Scientist: The target is an IDEAL domain-containing protein from Pontibacillus.

Target sequence: MLSVRMLKPFYVKHETTCIRIMLAYQYFSIHFGDDLYQFIPIEGREIVVNRKTKRITNIEDILVFQKGKHMMQISMQELMDLPDFLTHVNSIASRYLDPKSLRKMDQIIYYLERENALRLIDNALDERDKPTFLTLSSYFNQHFH

Starting binder: NFKLSIEDAKRQKREAKKFLKKLNGDDMDDDDADTMVVEILALVFRLQFGLSRDEIFDVLERI

All structures and outcomes here are model predictions, so experiments might show something different.

The first candidate is R53D, in binder helix 3, where Arg53 sits near target Arg45. How does it fare?

Colleague: It ranks better and becomes the working design. Asp53 packs against target Tyr11 and hydrogen-bonds to it, and removing the repulsion between two arginines probably helps too.

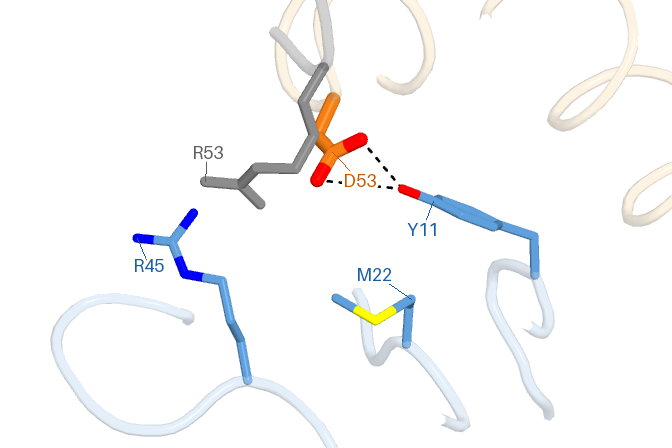
R53D near target Tyr11 and Arg45, with the old side chain gray, the new one orange and target residues blue. In every panel, a dashed line is a polar contact in that particular model; a bond that most other predictions lack is treated as absent in the text.

Scientist: In helix 1, binder Gln12 hydrogen-bonds to target Asn116. What does Q12M do?

Colleague: It gives a far poorer predicted binder, so glutamine stays. Methionine still touches Asn116, but the hydrogen bond is gone, which likely explains the drop.

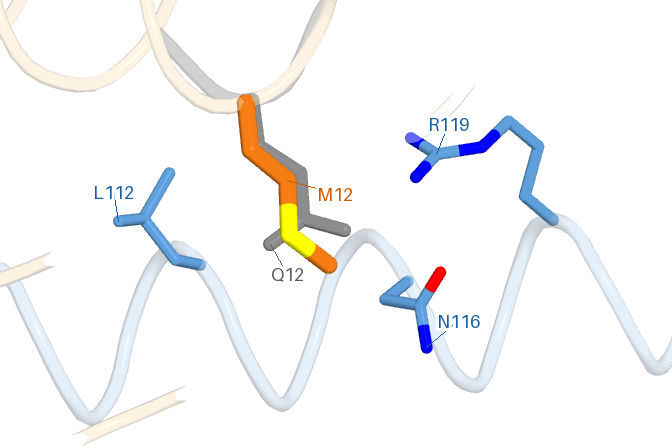
Q12M with target Leu112, Asn116 and Arg119.

Scientist: And M36D, in helix 2? Binder Met36 lies against target Arg95 and Met105.

Colleague: That is inferior by the score and is dropped. Asp36 forms a salt bridge with Arg95 but loses Met105, suggesting that the nonpolar contact is worth more than the charge pair.

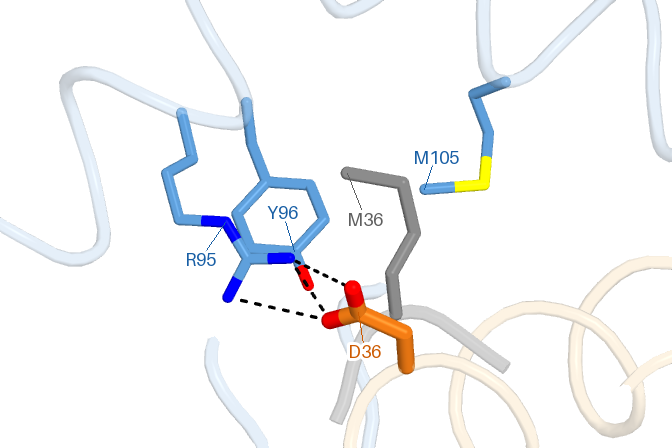
M36D with target Arg95, Tyr96 and Met105.

Scientist: What about L20F with L23A? Both binder leucines touch target Ile108, and Leu23 also meets target Gln107.

Colleague: The pair ranks about level with the working design and is not kept. Phe20 holds on to Ile108, Ala23 hardly reaches it, and binder Asn24 loses its hydrogen bond to target Lys104. The two substitutions may offset each other, or both may matter little.

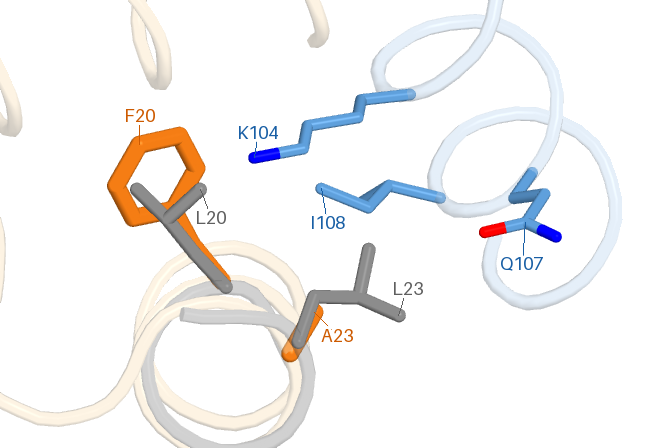
L20F and L23A with target Lys104, Gln107 and Ile108.

Scientist: How does Q12E do, replacing the binder glutamine that bonds to target Asn116?

Colleague: It ranks far worse and is discarded. No reliable binding arrangement emerges, so there are no contacts to interpret. Glutamate has a similar shape, but its charge or its inability to donate a hydrogen bond may be the problem.

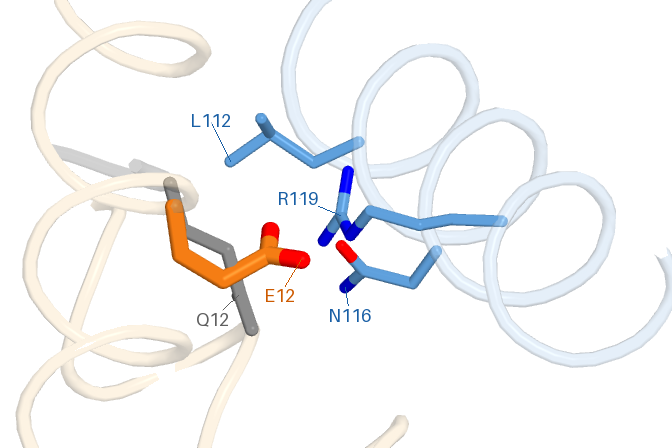
Q12E, laid onto the earlier design's pose, with target Leu112, Asn116 and Arg119.

Scientist: Binder Glu15 forms a salt bridge with target Arg119. What happens with E15D?

Colleague: Predicted binding hardly changes, and Glu15 stays. The shorter aspartate loses the bridge and only grazes target Tyr111 and Leu112, so that charge pair seems dispensable.

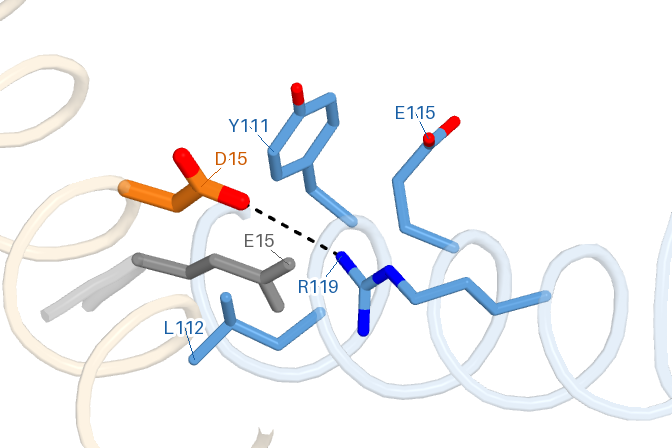
E15D with target Tyr111, Leu112 and Arg119.

Scientist: Now F19M with F57E? Binder Phe19 touches target Gln107, Ile108 and Tyr111, while binder Phe57 covers target Phe10, Ala24, Tyr25 and Gln26.

Colleague: They are about equal to the working design by the score, so neither is adopted. Met19 retains Ile108 and Tyr111. Glu57 trades the ring's packing for a salt bridge with target Arg45, perhaps an even exchange.

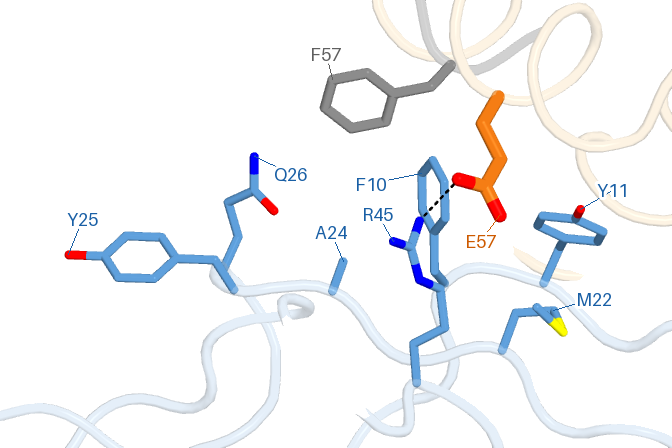
F57E with target Phe10, Ala24, Tyr25, Gln26 and Arg45.

Scientist: Suppose F19M comes with V38R instead? Binder Val38, in helix 2, scarcely reaches target Phe10 and Tyr27.

Colleague: This candidate is a far better predicted binder, and both substitutions carry forward. Arg38 lies against both aromatic residues, hydrogen-bonding to Tyr27 and the Phe10 backbone, while Met19 touches target Ile108. Binder Thr35 also gains a bond to the backbone of target Pro9. Arginine's reach and hydrogen-bond donors offer a plausible explanation, though neither substitution appears alone.

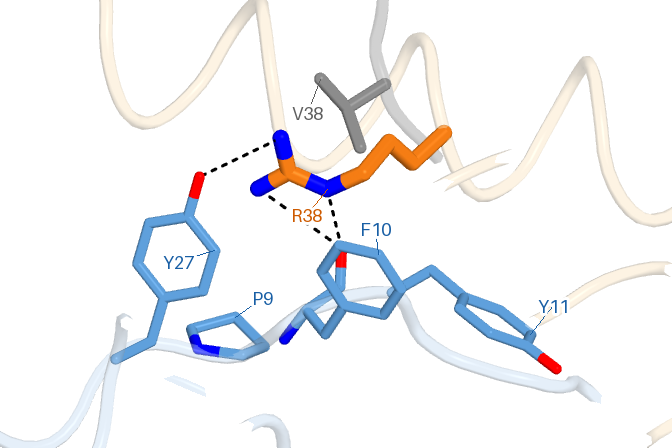
V38R with target Pro9, Phe10 and Tyr27.

Scientist: Binder Leu20 rests on target Ile108. How does L20V compare?

Colleague: It ranks about the same, and leucine remains. Valine still reaches Ile108, so a smaller nonpolar side chain apparently suffices.

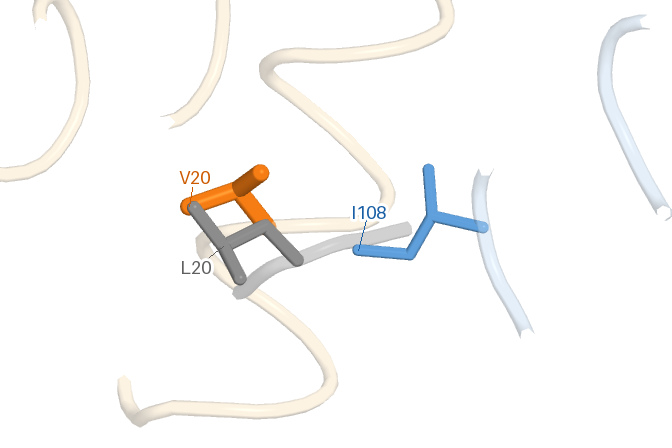
L20V with target Ile108.

Scientist: And I40N? Binder Ile40, in helix 2, sits against target Met105, Ile108 and Ile109.

Colleague: It is predicted to destabilize the complex greatly, so isoleucine stays. Asn40 touches the same three residues. The likely cost is burying a polar amide among nonpolar side chains that cannot replace its hydrogen bonds to water.

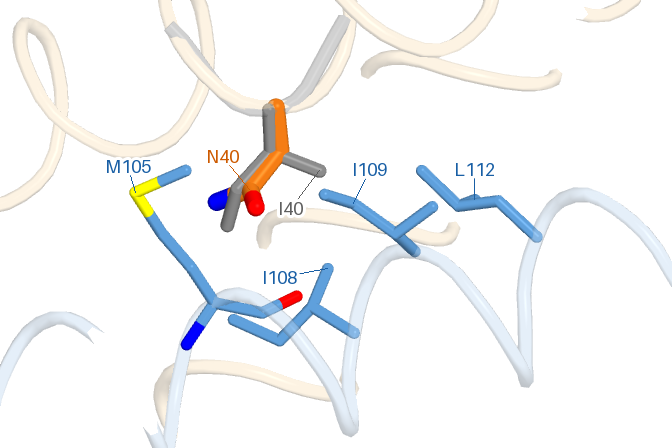
I40N with target Met105, Ile108 and Ile109.

Scientist: In helix 3, binder Glu61 touches target Phe10. What does E61A do?

Colleague: It leaves predicted stability about where it is and is not adopted. Alanine only brushes Phe10, suggesting that this contact contributes little.

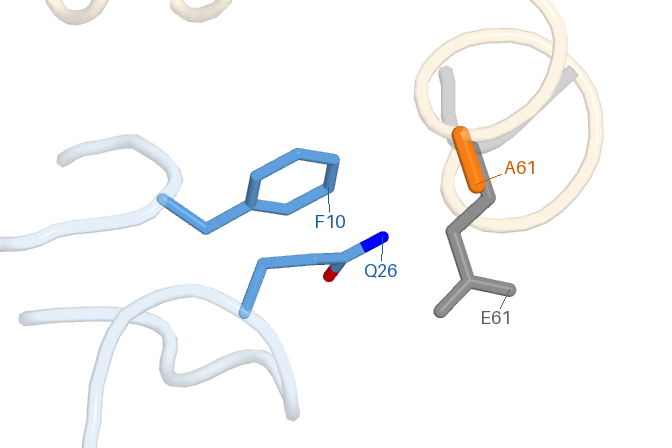
E61A with target Phe10 and Gln26.

Scientist: What about D31L, where binder Asp31 makes a salt bridge with target Lys8?

Colleague: It is neither superior nor inferior by the score, and Asp31 remains. Leucine still lies along Lys8 without the charge pairing, so this bridge also looks optional.

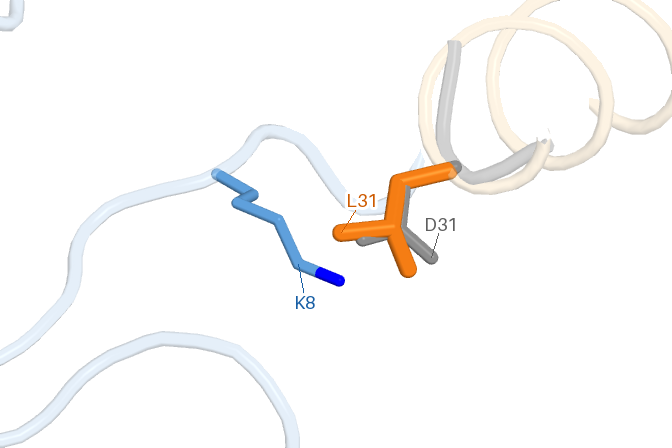
D31L with target Lys8.

Scientist: Binder Glu39 touches target Val12 and Met105 and hydrogen-bonds to target His14. How does E39S fare?

Colleague: It is predicted to stabilize the complex substantially and joins the working design. Ser39 hydrogen-bonds to the backbone of Val12, and the backbone of binder Met36 gains a bond to target Tyr96. A small, neutral side chain probably fits against this target strand more easily than a long, charged one.

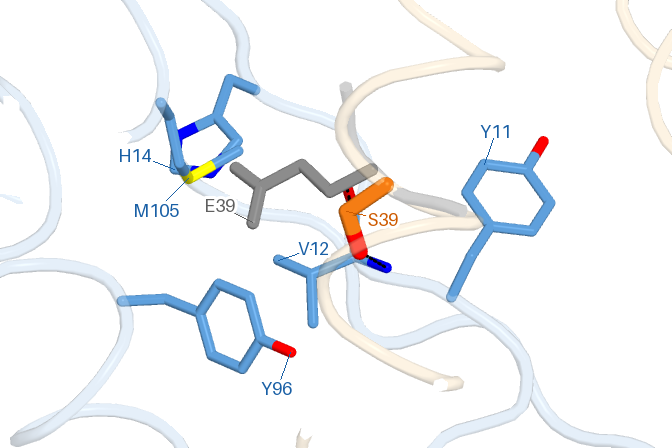
E39S with target Val12, His14, Tyr96 and Met105.

Scientist: Then Q12M with S39N? Binder Gln12 touches target Leu112 and bonds to target Asn116, while Ser39 has that backbone bond.

Colleague: Together they rank worse and are set aside. Asn39 keeps the bond and adds contacts with target Tyr11 and Met105, whereas Met12 retains only Leu112. Losing the Asn116 bond is the likelier cause, given how Q12M behaves alone.

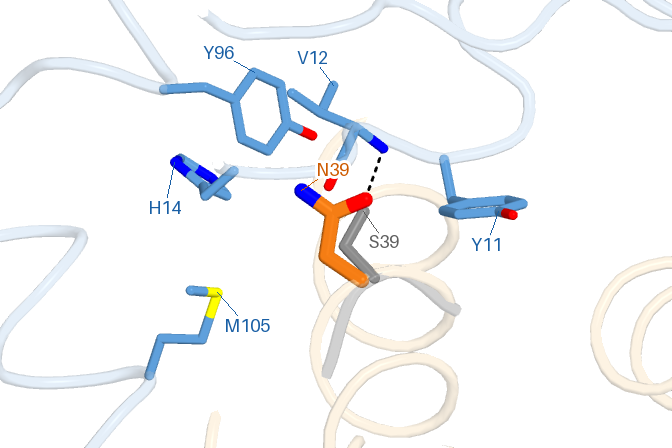
S39N with target Tyr11, Val12, His14 and Met105.

Scientist: And S39N with Q48Y? In helix 2, binder Gln48 hydrogen-bonds to the target at Asn116, Tyr139 and the Glu113 backbone.

Colleague: That candidate is far inferior by the score, so the working design stands. Asn39 again bonds to target Val12. Tyr48 touches Glu113 but makes none of glutamine's hydrogen bonds, and binder Phe2 loses contact with target Ala117 and Tyr139. The bulky ring may disrupt this polar site, although the pairing prevents blaming it alone.

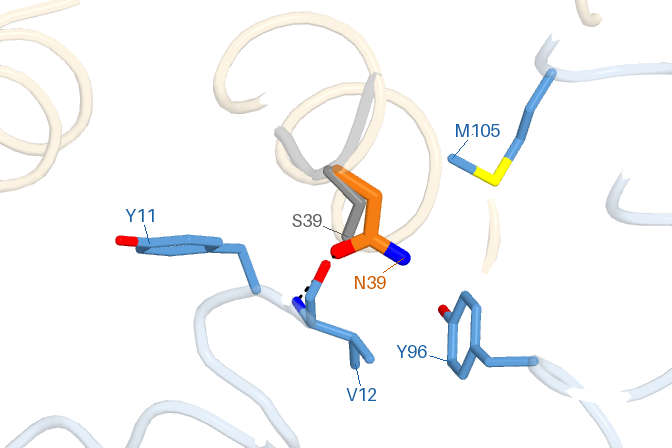
S39N with target Tyr11, Val12, Tyr96 and Met105.

Scientist: Binder Leu43 meets target His14 and Ile109. What happens with L43W?

Colleague: It is a comparable predicted binder, and leucine stays. Trp43 keeps Ile109 but loses His14, so the extra bulk seems tolerated without adding anything.

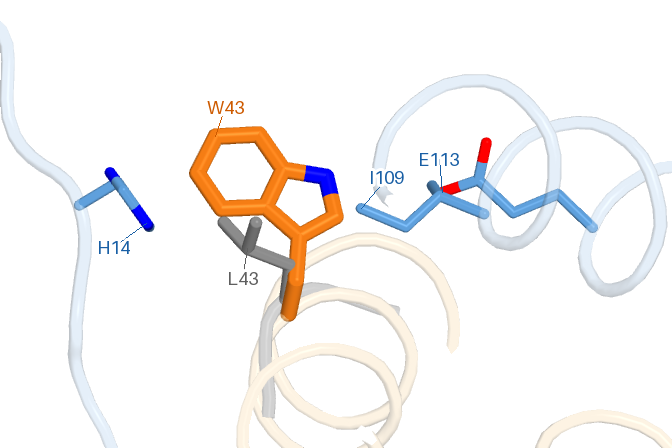
L43W with target His14, Ile109 and Glu113.

Scientist: How about F57W with L60F? Binder Phe57 and Leu60 both touch target Phe10, and Leu60 also meets target Tyr11.

Colleague: The ranking barely moves, and neither is kept. Trp57 adds target Tyr11 and Ala24, while Phe60 keeps leucine's partners. The smaller residues may already cover this patch adequately.

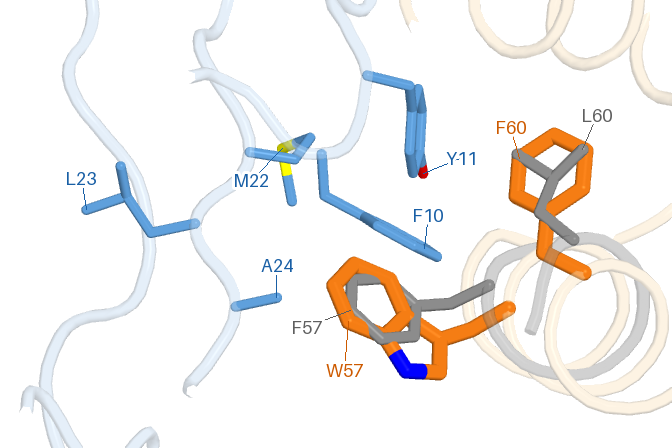
F57W and L60F with target Phe10, Tyr11 and Ala24.

Scientist: Which design ranks best overall?

Colleague: The one carrying F19M, V38R, E39S and R53D. It is a far better predicted binder than the start, with a confidently modelled interface.

Its sequence: NFKLSIEDAKRQKREAKKMLKKLNGDDMDDDDADTMVRSILALVFRLQFGLSDDEIFDVLERI

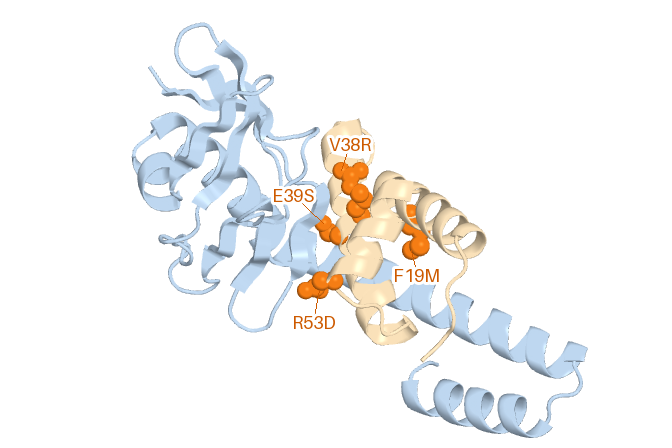
The final complex, with the target pale blue, the binder pale orange and side chains that differ from the start as orange spheres.

Scientist: So what does this target want from a binder?

Colleague: The predictions favor nonpolar side chains at binder positions 36 and 40, facing the target helix around Met105 and Ile108. They favor glutamine at binder position 12, and probably 48, to hydrogen-bond with target Asn116. Along the target strand from Phe10 to Val12, they favor side chains that bond to the backbone: a small serine at 39 and, apparently, a long arginine at 38. At 53, aspartate is preferred to arginine; in the final design it pairs with target Lys13.

The changes to avoid are an aspartate or asparagine facing the nonpolar patch, and replacements that lose the glutamines' hydrogen bonds. Larger aromatic residues at binder positions 43, 57 and 60 bring no predicted gain, and the salt bridges from 15 and 31 appear to matter little.